# Editing an antibody Fv against an Oceanimonas DUF3820 protein

The surface in question is a mostly helical face of a DUF3820 family protein from Oceanimonas. It mixes leucines and alanines with charged, polar and aromatic side chains, and takes in a little adjoining loop. The binder is an antibody Fv with a heavy chain (HC) and a light chain (LC).

Target sequence: MAESVLPGLDQAGLLRIIRKPMPYGKYRGQPLLRLPLAYLCWMERKGWPEGALGAELALIYELKHNGLDQALYGWVRPEQQG

Starting design: VH: QVQLQQSGAELVKPGASVKLSCKASGYTSTIFNIYWVKQRPGQGLEWIGEISMFFEYKNFNEKFKSKATLTVDKSSSTAYMQLSSLTSEDSAVYYCTRISRYNYWGQGTLVTVSA VL: DIQMTQSPASLSVSVGETVTITCRASENIDGLLAWYQQKQGKSPQLLVYASDELEDGVPSRFSGSGSGTQYSLKINSLQSEDFGSYYCQHFYRSPRTFGGGTKLEIK

Modelled complex:
Amino acid sequence: MAESVLPGLDQAGLLRIIRKPMPYGKYRGQPLLRLPLAYLCWMERKGWPEGALGAELALIYELKHNGLDQALYGWVRPEQQG
Amino acid sequence: QVQLQQSGAELVKPGASVKLSCKASGYTSTIFNIYWVKQRPGQGLEWIGEISMFFEYKNFNEKFKSKATLTVDKSSSTAYMQLSSLTSEDSAVYYCTRISRYNYWGQGTLVTVSA
Amino acid sequence: DIQMTQSPASLSVSVGETVTITCRASENIDGLLAWYQQKQGKSPQLLVYASDELEDGVPSRFSGSGSGTQYSLKINSLQSEDFGSYYCQHFYRSPRTFGGGTKLEIK
């Protein structure tokens, strides 16, 4: 079902990606979905990291760029203070 | 090659409805949204609303919430906007687009409401 | 809703001049602003993404800048093909409102 709608990505895979903690940088430890879009724009300009993290960040970038993250915030822990 | 192809011009009577289409091609994923923009002759751009292709998640400019209905057909990668209870104020070019690092605008669909 | 105040509404200028168009957001939009150019009878075209990133193929005489609530598009040494309308749009949250536009005309 999810595979026919999102080839190569099911609901469990999406949940895993959006909840994954950022492994380094200014937002280390934050769920990827919680990364600010402006930070992701900066990373895209520099080039995504190689491997799985780069692909996952590119997906988060696309989700946030299209406003789809608004529907997903309930699935990750609340942002601490800003 | 990502493209947004819009349906052809419409000439309609006041009080009728019209359904505009926007077909996306060249995408490898359905996880994106399409948003719609209105432009009356000689006027600026107005954001109408958006719809997620995957989640059917919708947001509207409050001004258009009772005027526009947004739907998608995932199997054809096509977004639709129905405009209801048409008046002369609805005569405009309507674009579909998405916010992206790349330039993805449809060619626009002219709707003319005339008695 | 975030309101975008774009100025000036129109400009009459000569080829070779430098033009600055501004957009003020009613609240912080964190650099999440795009600039578009629209030629008569055509779809808008993206010029600048995320405040200051020039799109591929856009001449280097165009530049974007700003942060917080204040943003600008600058055109150095204006060329004849630059005449048309310009719009800013934020994409910080829905609704993703546009500025009122700037019509750039040849003097």

Structures and outcomes alike are computational: a structure prediction model, not an assay, decides each verdict. Binder residues carry HC or LC and are numbered sequentially along each chain, not by an antibody scheme. Each trial is made on the running best, initially the starting design, which the model cannot place on the target with confidence.

## CDR-H2, CDR-L2 and CDR-H3

Trial 1. HC F54->Y + LC E53->V is likely neutral for binding the target, relative to the running best. The edits add a hydroxyl to a CDR-H2 ring and replace a CDR-L2 acid with a small hydrophobic side chain. The pose is uncertain both before and after, so there are no contacts to interpret. Neither edit is kept.

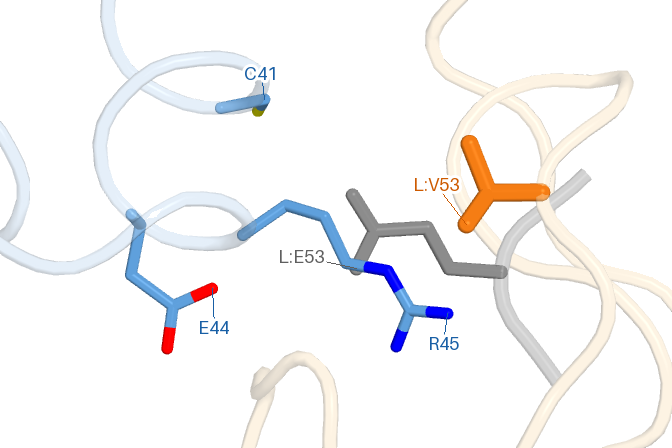
LC E53->V near target C41, E44 and R45, with the old side chain gray, the new one orange and target residues blue. Here and below, any dashes link polar atoms that lie close in one sampled model; the text follows the consensus of the predictions, so the two can differ.

Trial 2. Against the target, the HC I99->F variant is predicted to perform better than the running best. The complex now has a credible pose, in which this CDR-H3 phenylalanine rests against target H65. A flat aromatic ring plausibly offers the histidine a better packing partner than branched isoleucine does. HC F99 is carried forward.

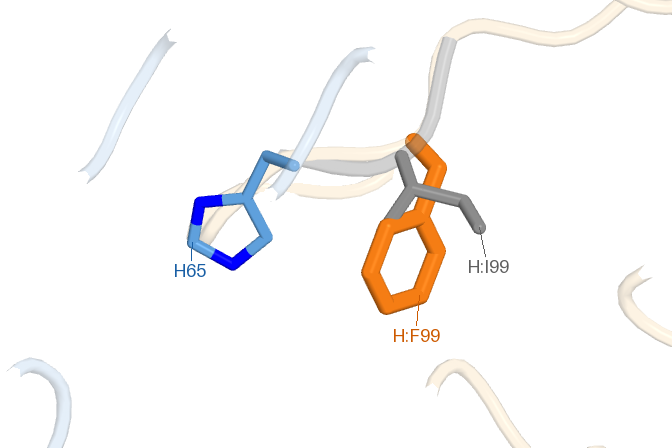
HC I99->F beside target H65.

Trial 3. In comparison to the running best, the binder carrying HC R101->L shows a large loss of predicted affinity. The CDR-H3 arginine only grazes target E44, Y61 and H65, yet with leucine the model no longer settles on a pose. Such light contact hardly explains the size of the loss, though a long, positive side chain may suit the neighbourhood of acidic target E44. HC R101 stays.

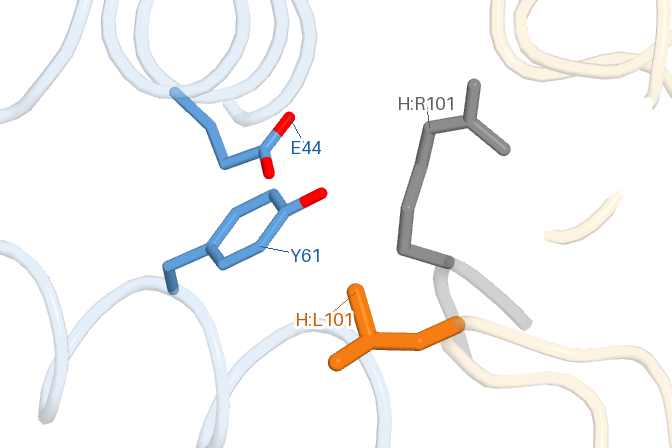
HC R101->L near target E44 and Y61, with the variant laid onto the earlier design's pose.

## CDR-H1 and the light-chain side

Trial 4. HC I31->Y is likely detrimental to binding, relative to the running best. In CDR-H1, the isoleucine lies against target L6 and E62, whereas the tyrosine variant cannot be placed reliably. The long ring and its hydroxyl may fit poorly in a space that suits a compact aliphatic group. The edit is dropped.

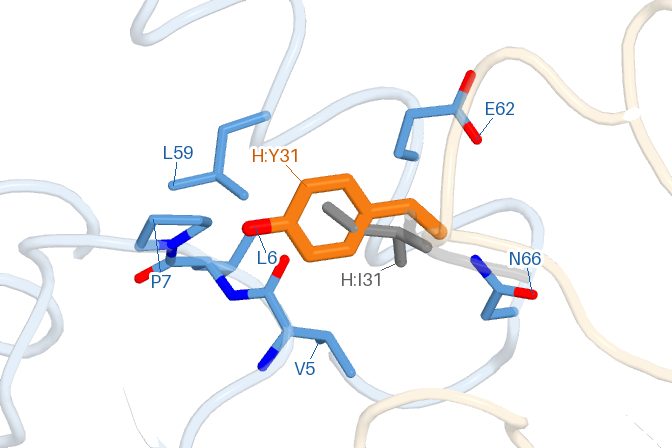
HC I31->Y among target V5, L6, P7, L59, E62 and N66, with the variant laid onto the earlier design's pose.

Trial 5. The HC I31->L + LC S94->V variant performs worse than the running best in the prediction. HC L31 keeps target L6 but trades target E62 for L63 and L68. In CDR-L3, LC V94 brushes target Q70, where the serine has no consistent partner. The pose shifts, removing the packing of HC N33 on target N66 and of LC Y49 on target C41. The new hydrophobic contacts may come at the expense of the wider fit, but neither edit can be blamed alone. Both are dropped.

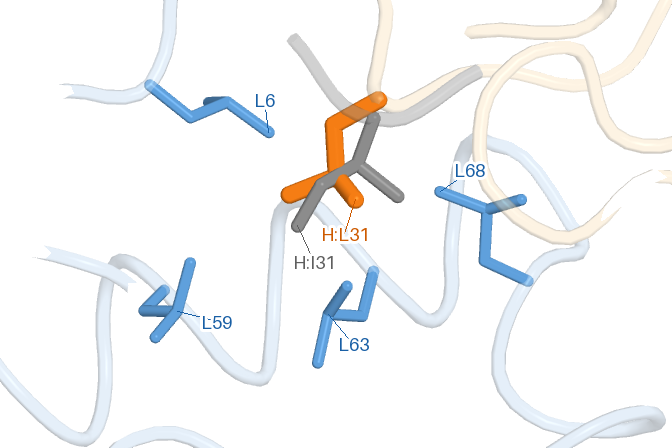
HC I31->L with target L6, L59, L63 and L68, the old binder laid onto the new pose.

Trial 6. Compared with the running best, the binder carrying LC Y49->F shows a large loss of computed affinity. This framework tyrosine sits against target C41 and hydrogen-bonds to target Y61 and H65. Phenylalanine keeps the ring but lacks the hydroxyl, and the pose becomes uncertain. So small a chemical change suggests that those hydrogen bonds help anchor the light chain. LC Y49 stays.

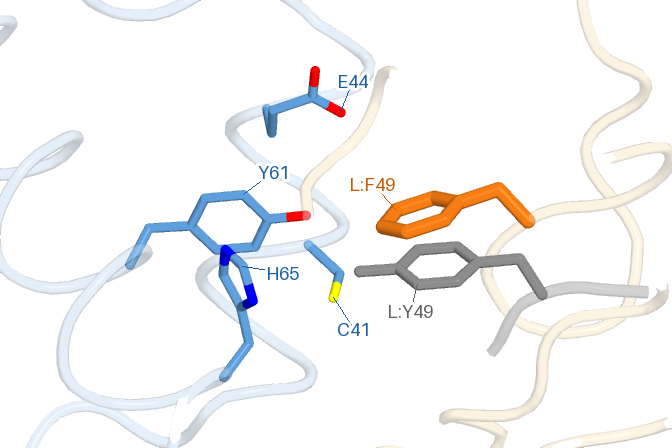
LC Y49->F with target C41, E44, Y61 and H65.

Trial 7. LC R93->H is likely neutral for binding, relative to the running best. The CDR-L3 arginine makes only glancing contact with target Q70, and the histidine has no lasting contact. Elsewhere, LC R96 gains packing on target N66 while HC I31 loses target E62. The position appears peripheral, and the running best is unchanged.

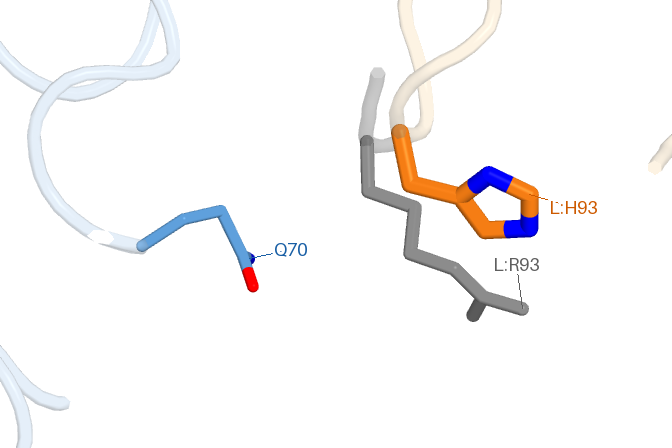
LC R93->H near target Q70.

## Aromatic side chains around target H65 and L68

Trial 8. Against the target, the HC Y57->H + HC F99->Y variant is predicted to perform worse than the running best. HC H57 in CDR-H2 still meets target L68, and HC Y99 still meets target H65. With the same partners before and after, the contacts do not explain the decline or show which edit causes it. Neither is kept.

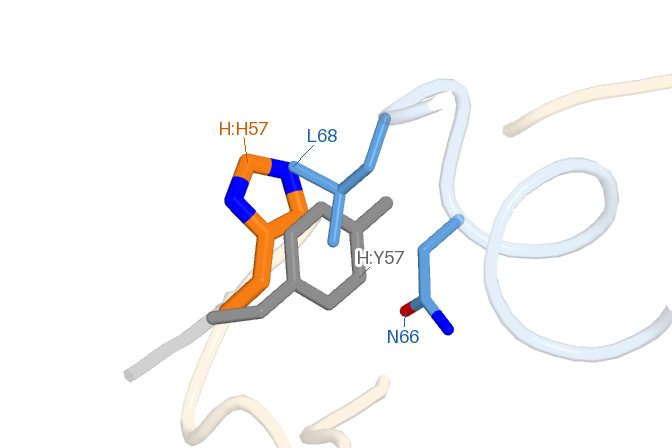
HC Y57->H with target N66 and L68, the old binder laid onto the new pose.

Trial 9. In comparison to the running best, the binder carrying HC F99->Y alone shows a loss of predicted affinity. The ring remains against target H65, although LC E53 loses its packing on target R45. The added hydroxyl may be awkward to accommodate here. Since phenylalanine outranks both isoleucine and tyrosine, the site seems to prefer a nonpolar aromatic ring. This edit could account for the decline in trial 8, leaving the effect of HC Y57->H unresolved. HC F99 stays.

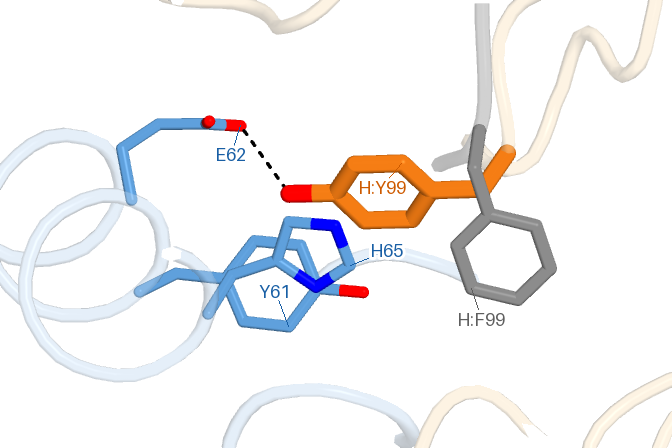
HC F99->Y with target Y61, E62 and H65, the old binder laid onto the new pose.

Trial 10. LC Y49->G + LC R93->H is likely very detrimental to binding, relative to the running best. No reliable pose remains. Glycine removes both the ring that meets target C41 and the hydroxyl that bonds to target Y61 and H65. Because LC R93->H alone is about neutral, the missing tyrosine is the probable cause, in agreement with trial 6. Both edits are dropped.

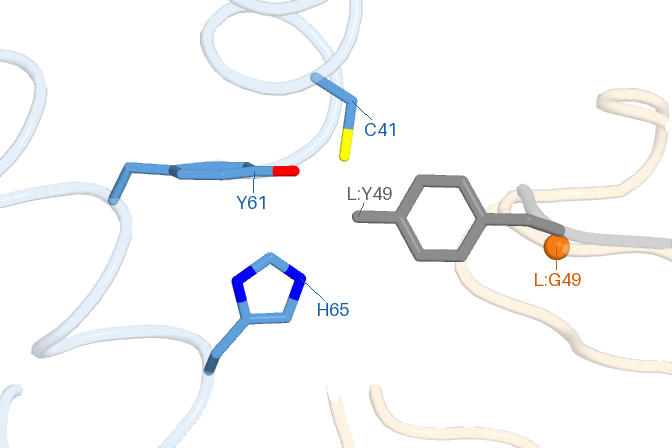
LC Y49->G with target C41, Y61 and H65, the variant laid onto the earlier design's pose.

## Around target R45, N66 and L68

Trial 11. The LC E53->D variant performs better than the running best in the prediction. The glutamate packs against target R45 and forms a salt bridge with it. The shorter aspartate keeps the packing and the negative charge but shows no salt bridge in this structure, and HC I31 loses contact with target E62. The contacts do not explain the gain; perhaps a less flexible acid sits more easily beside the arginine. LC D53 is carried forward.

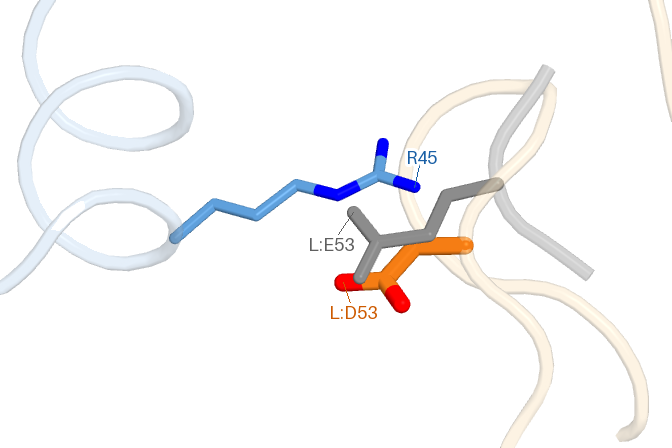
LC E53->D beside target R45.

Trial 12. Compared with the running best, the binder carrying HC N33->R + LC D53->N shows a large loss of modelled affinity. HC N33 in CDR-H1 fits closely against target N66, with hydrogen bonds involving the backbone of each residue, while LC D53 lies against target R45. The variant has no dependable pose. Arginine may be too bulky for the first site, and the amide gives up charge complementarity at the second. Their effects cannot be separated, and both are dropped.

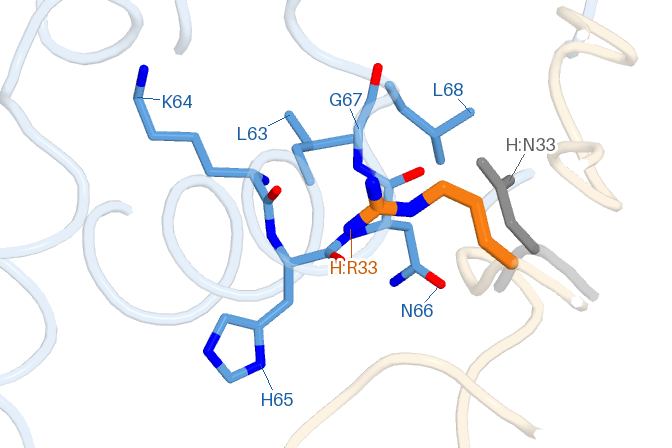
HC N33->R along target L63 to L68, with the variant laid onto the earlier design's pose.

Trial 13. HC F55->I + LC D53->R is likely strongly detrimental to binding, relative to the running best. HC F55 in CDR-H2 covers target L14 and L68, and with the edits the model again fails to place the binder securely. Isoleucine has less reach toward those leucines, and LC R53 would bring a positive charge up to target R45. Either could matter. This trial and the preceding one both remove the LC acid, but neither isolates that change. The running best stands.

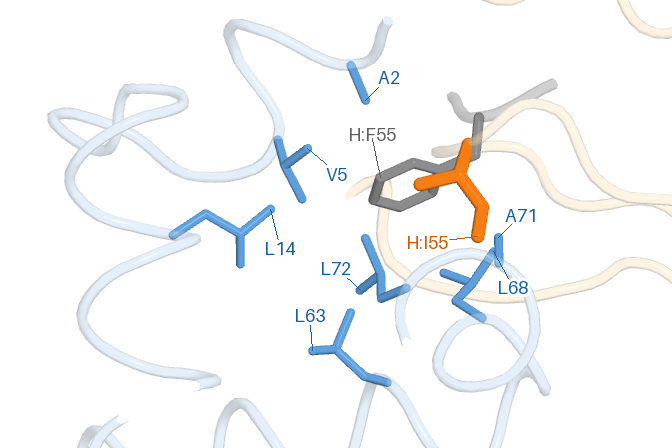
HC F55->I with target residues including L14, L63, L68 and L72, the variant laid onto the earlier design's pose.

## The heavy-chain loops along the target helices

Trial 14. Against the target, the HC F54->Y + HC N103->A variant is predicted to perform better than the running best. Neither position, in CDR-H2 and CDR-H3 respectively, holds a consistent target contact before or after. Elsewhere, LC F91 gains packing on target H65. An indirect effect on loop shape or chain pairing is possible, but neither edit earns the credit alone. HC F54->Y also appears in the neutral trial 1, with a different partner edit and background. HC Y54 and HC A103 are both carried forward.

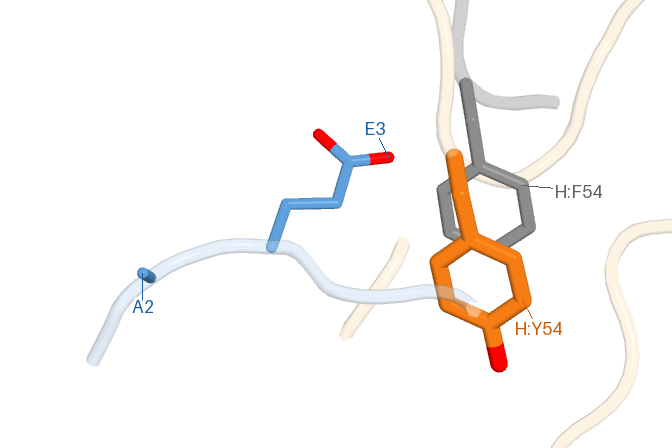
HC F54->Y near target A2 and E3.

Trial 15. In comparison to the running best, the binder carrying HC S100->R shows a gain in predicted affinity. The CDR-H3 serine meets only target H65. Arginine keeps that contact, extends along target Y61 and forms a salt bridge with target E62, so its length and charge plausibly explain the gain.

The pose also shifts. HC I31 reaches target A2, HC S52 meets target N66, and HC N33 exchanges its backbone-mediated hydrogen bonds with target N66 for bonding to the backbone of target H65. HC R101 loses a salt bridge with target E44. HC R100 is carried forward.

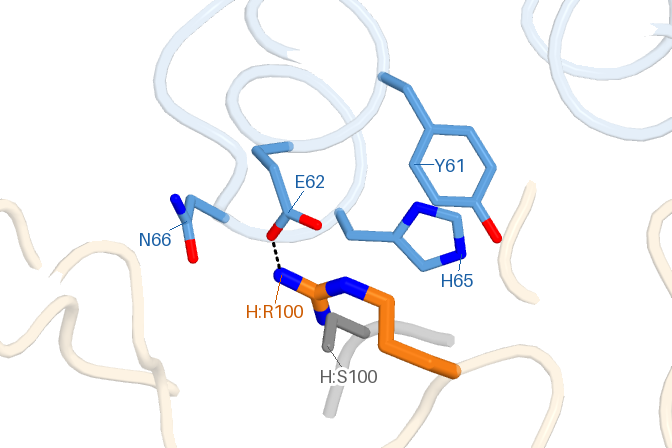
HC S100->R with target Y61, E62, H65 and N66.

Trial 16. HC R101->P is likely very detrimental to binding, relative to the running best. The arginine skims target E44 and Y61, while proline keeps no stable contact. Other residues rearrange: HC I31 loses target L6, HC S52 moves from target N66 to L68, and HC N33 switches its hydrogen bonding from target H65 to N66. Proline may distort CDR-H3, but leucine also fares badly here, so loss of the arginine's charge or reach is the simpler shared explanation. HC R101 stays.

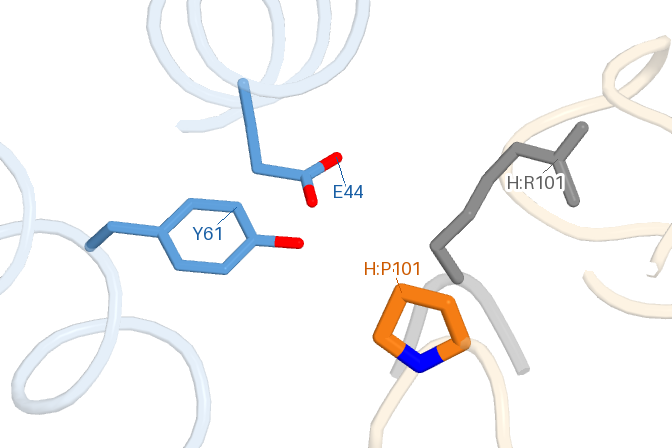
HC R101->P near target E44 and Y61.

Trial 17. The HC F55->Y variant performs worse than the running best in the prediction. Phenylalanine now lies across target L63 and L68, and tyrosine retains only L68. HC I31 also loses target A2, although HC R101 regains its salt bridge with target E44. A hydroxyl is probably unwelcome among leucines, whose side chains offer it no hydrogen-bond partner. The edit is dropped.

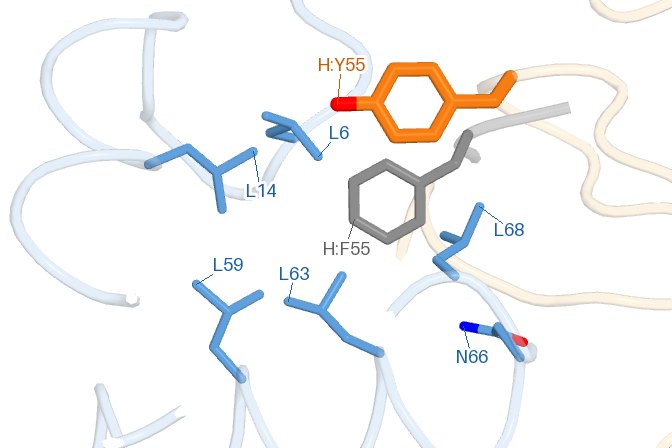
HC F55->Y among target L6, L14, L59, L63, N66 and L68.

Trial 18. Compared with the running best, the binder carrying HC Y57->R shows a large loss of computed affinity. Tyrosine spreads over target G67, L68 and A71, whereas arginine reaches only A71. HC I31 loses target E62, HC S52 loses target N66, and HC N33 shifts its hydrogen bonding from target H65 to N66. A salt bridge from HC R101 to target E44 and packing of LC D30 on target A38 appear but do not compensate. This nonpolar patch seems to suit a broad ring better than a flexible, charged chain. HC Y57 stays.

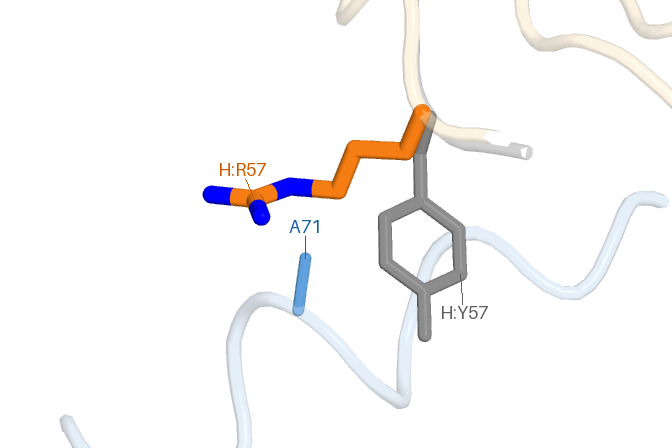
HC Y57->R near target A71, with the old binder laid onto the new pose.

## The whole interface

The overall best is the design from trial 15, predicted to bind far better than the start. It carries HC F54->Y + HC I99->F + HC S100->R + HC N103->A + LC E53->D.

Final design: VH: QVQLQQSGAELVKPGASVKLSCKASGYTSTIFNIYWVKQRPGQGLEWIGEISMYFEYKNFNEKFKSKATLTVDKSSSTAYMQLSSLTSEDSAVYYCTRFRRYAYWGQGTLVTVSA VL: DIQMTQSPASLSVSVGETVTITCRASENIDGLLAWYQQKQGKSPQLLVYASDDLEDGVPSRFSGSGSGTQYSLKINSLQSEDFGSYYCQHFYRSPRTFGGGTKLEIK

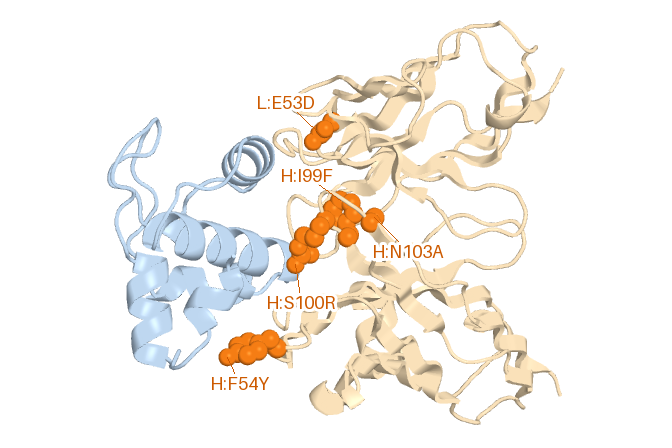
The whole final complex, with the target pale blue, the binder pale orange and the side chains that differ from the start as orange spheres.

The predictions favor a binder built around target H65 and its neighbours. They prefer a nonpolar aromatic ring at HC 99 against the histidine, and a long, positive side chain at HC 100 that lies along target Y61 and pairs with target E62. At LC 49 they favor tyrosine, whose hydroxyl bonds to target Y61 and H65. HC N33, HC Y35 and LC R96 add hydrogen bonds to the target backbone here, though none is tested alone.

On the target's hydrophobic patches, the favored side chains are isoleucine at HC 31 against target L6, phenylalanine at HC 55 against target L63 and L68, and tyrosine at HC 57 over target G67, L68 and A71. In the final model HC Y54 also meets target L6, and LC L32 and LC F91 cover target L37. Opposite target R45, the preference is for a short acid, LC D53, which does form a salt bridge in the final model. Near target E44, HC R101 is worth keeping despite its sparse contacts.

The predictions argue against adding a hydroxyl at HC 55 or HC 99, removing the one at LC 49, placing tyrosine at HC 31 or arginine at HC 57, and putting leucine or proline at HC 101. Enlarging HC N33 and removing the negative charge at LC 53 also look unfavorable, though that evidence comes only from combined edits.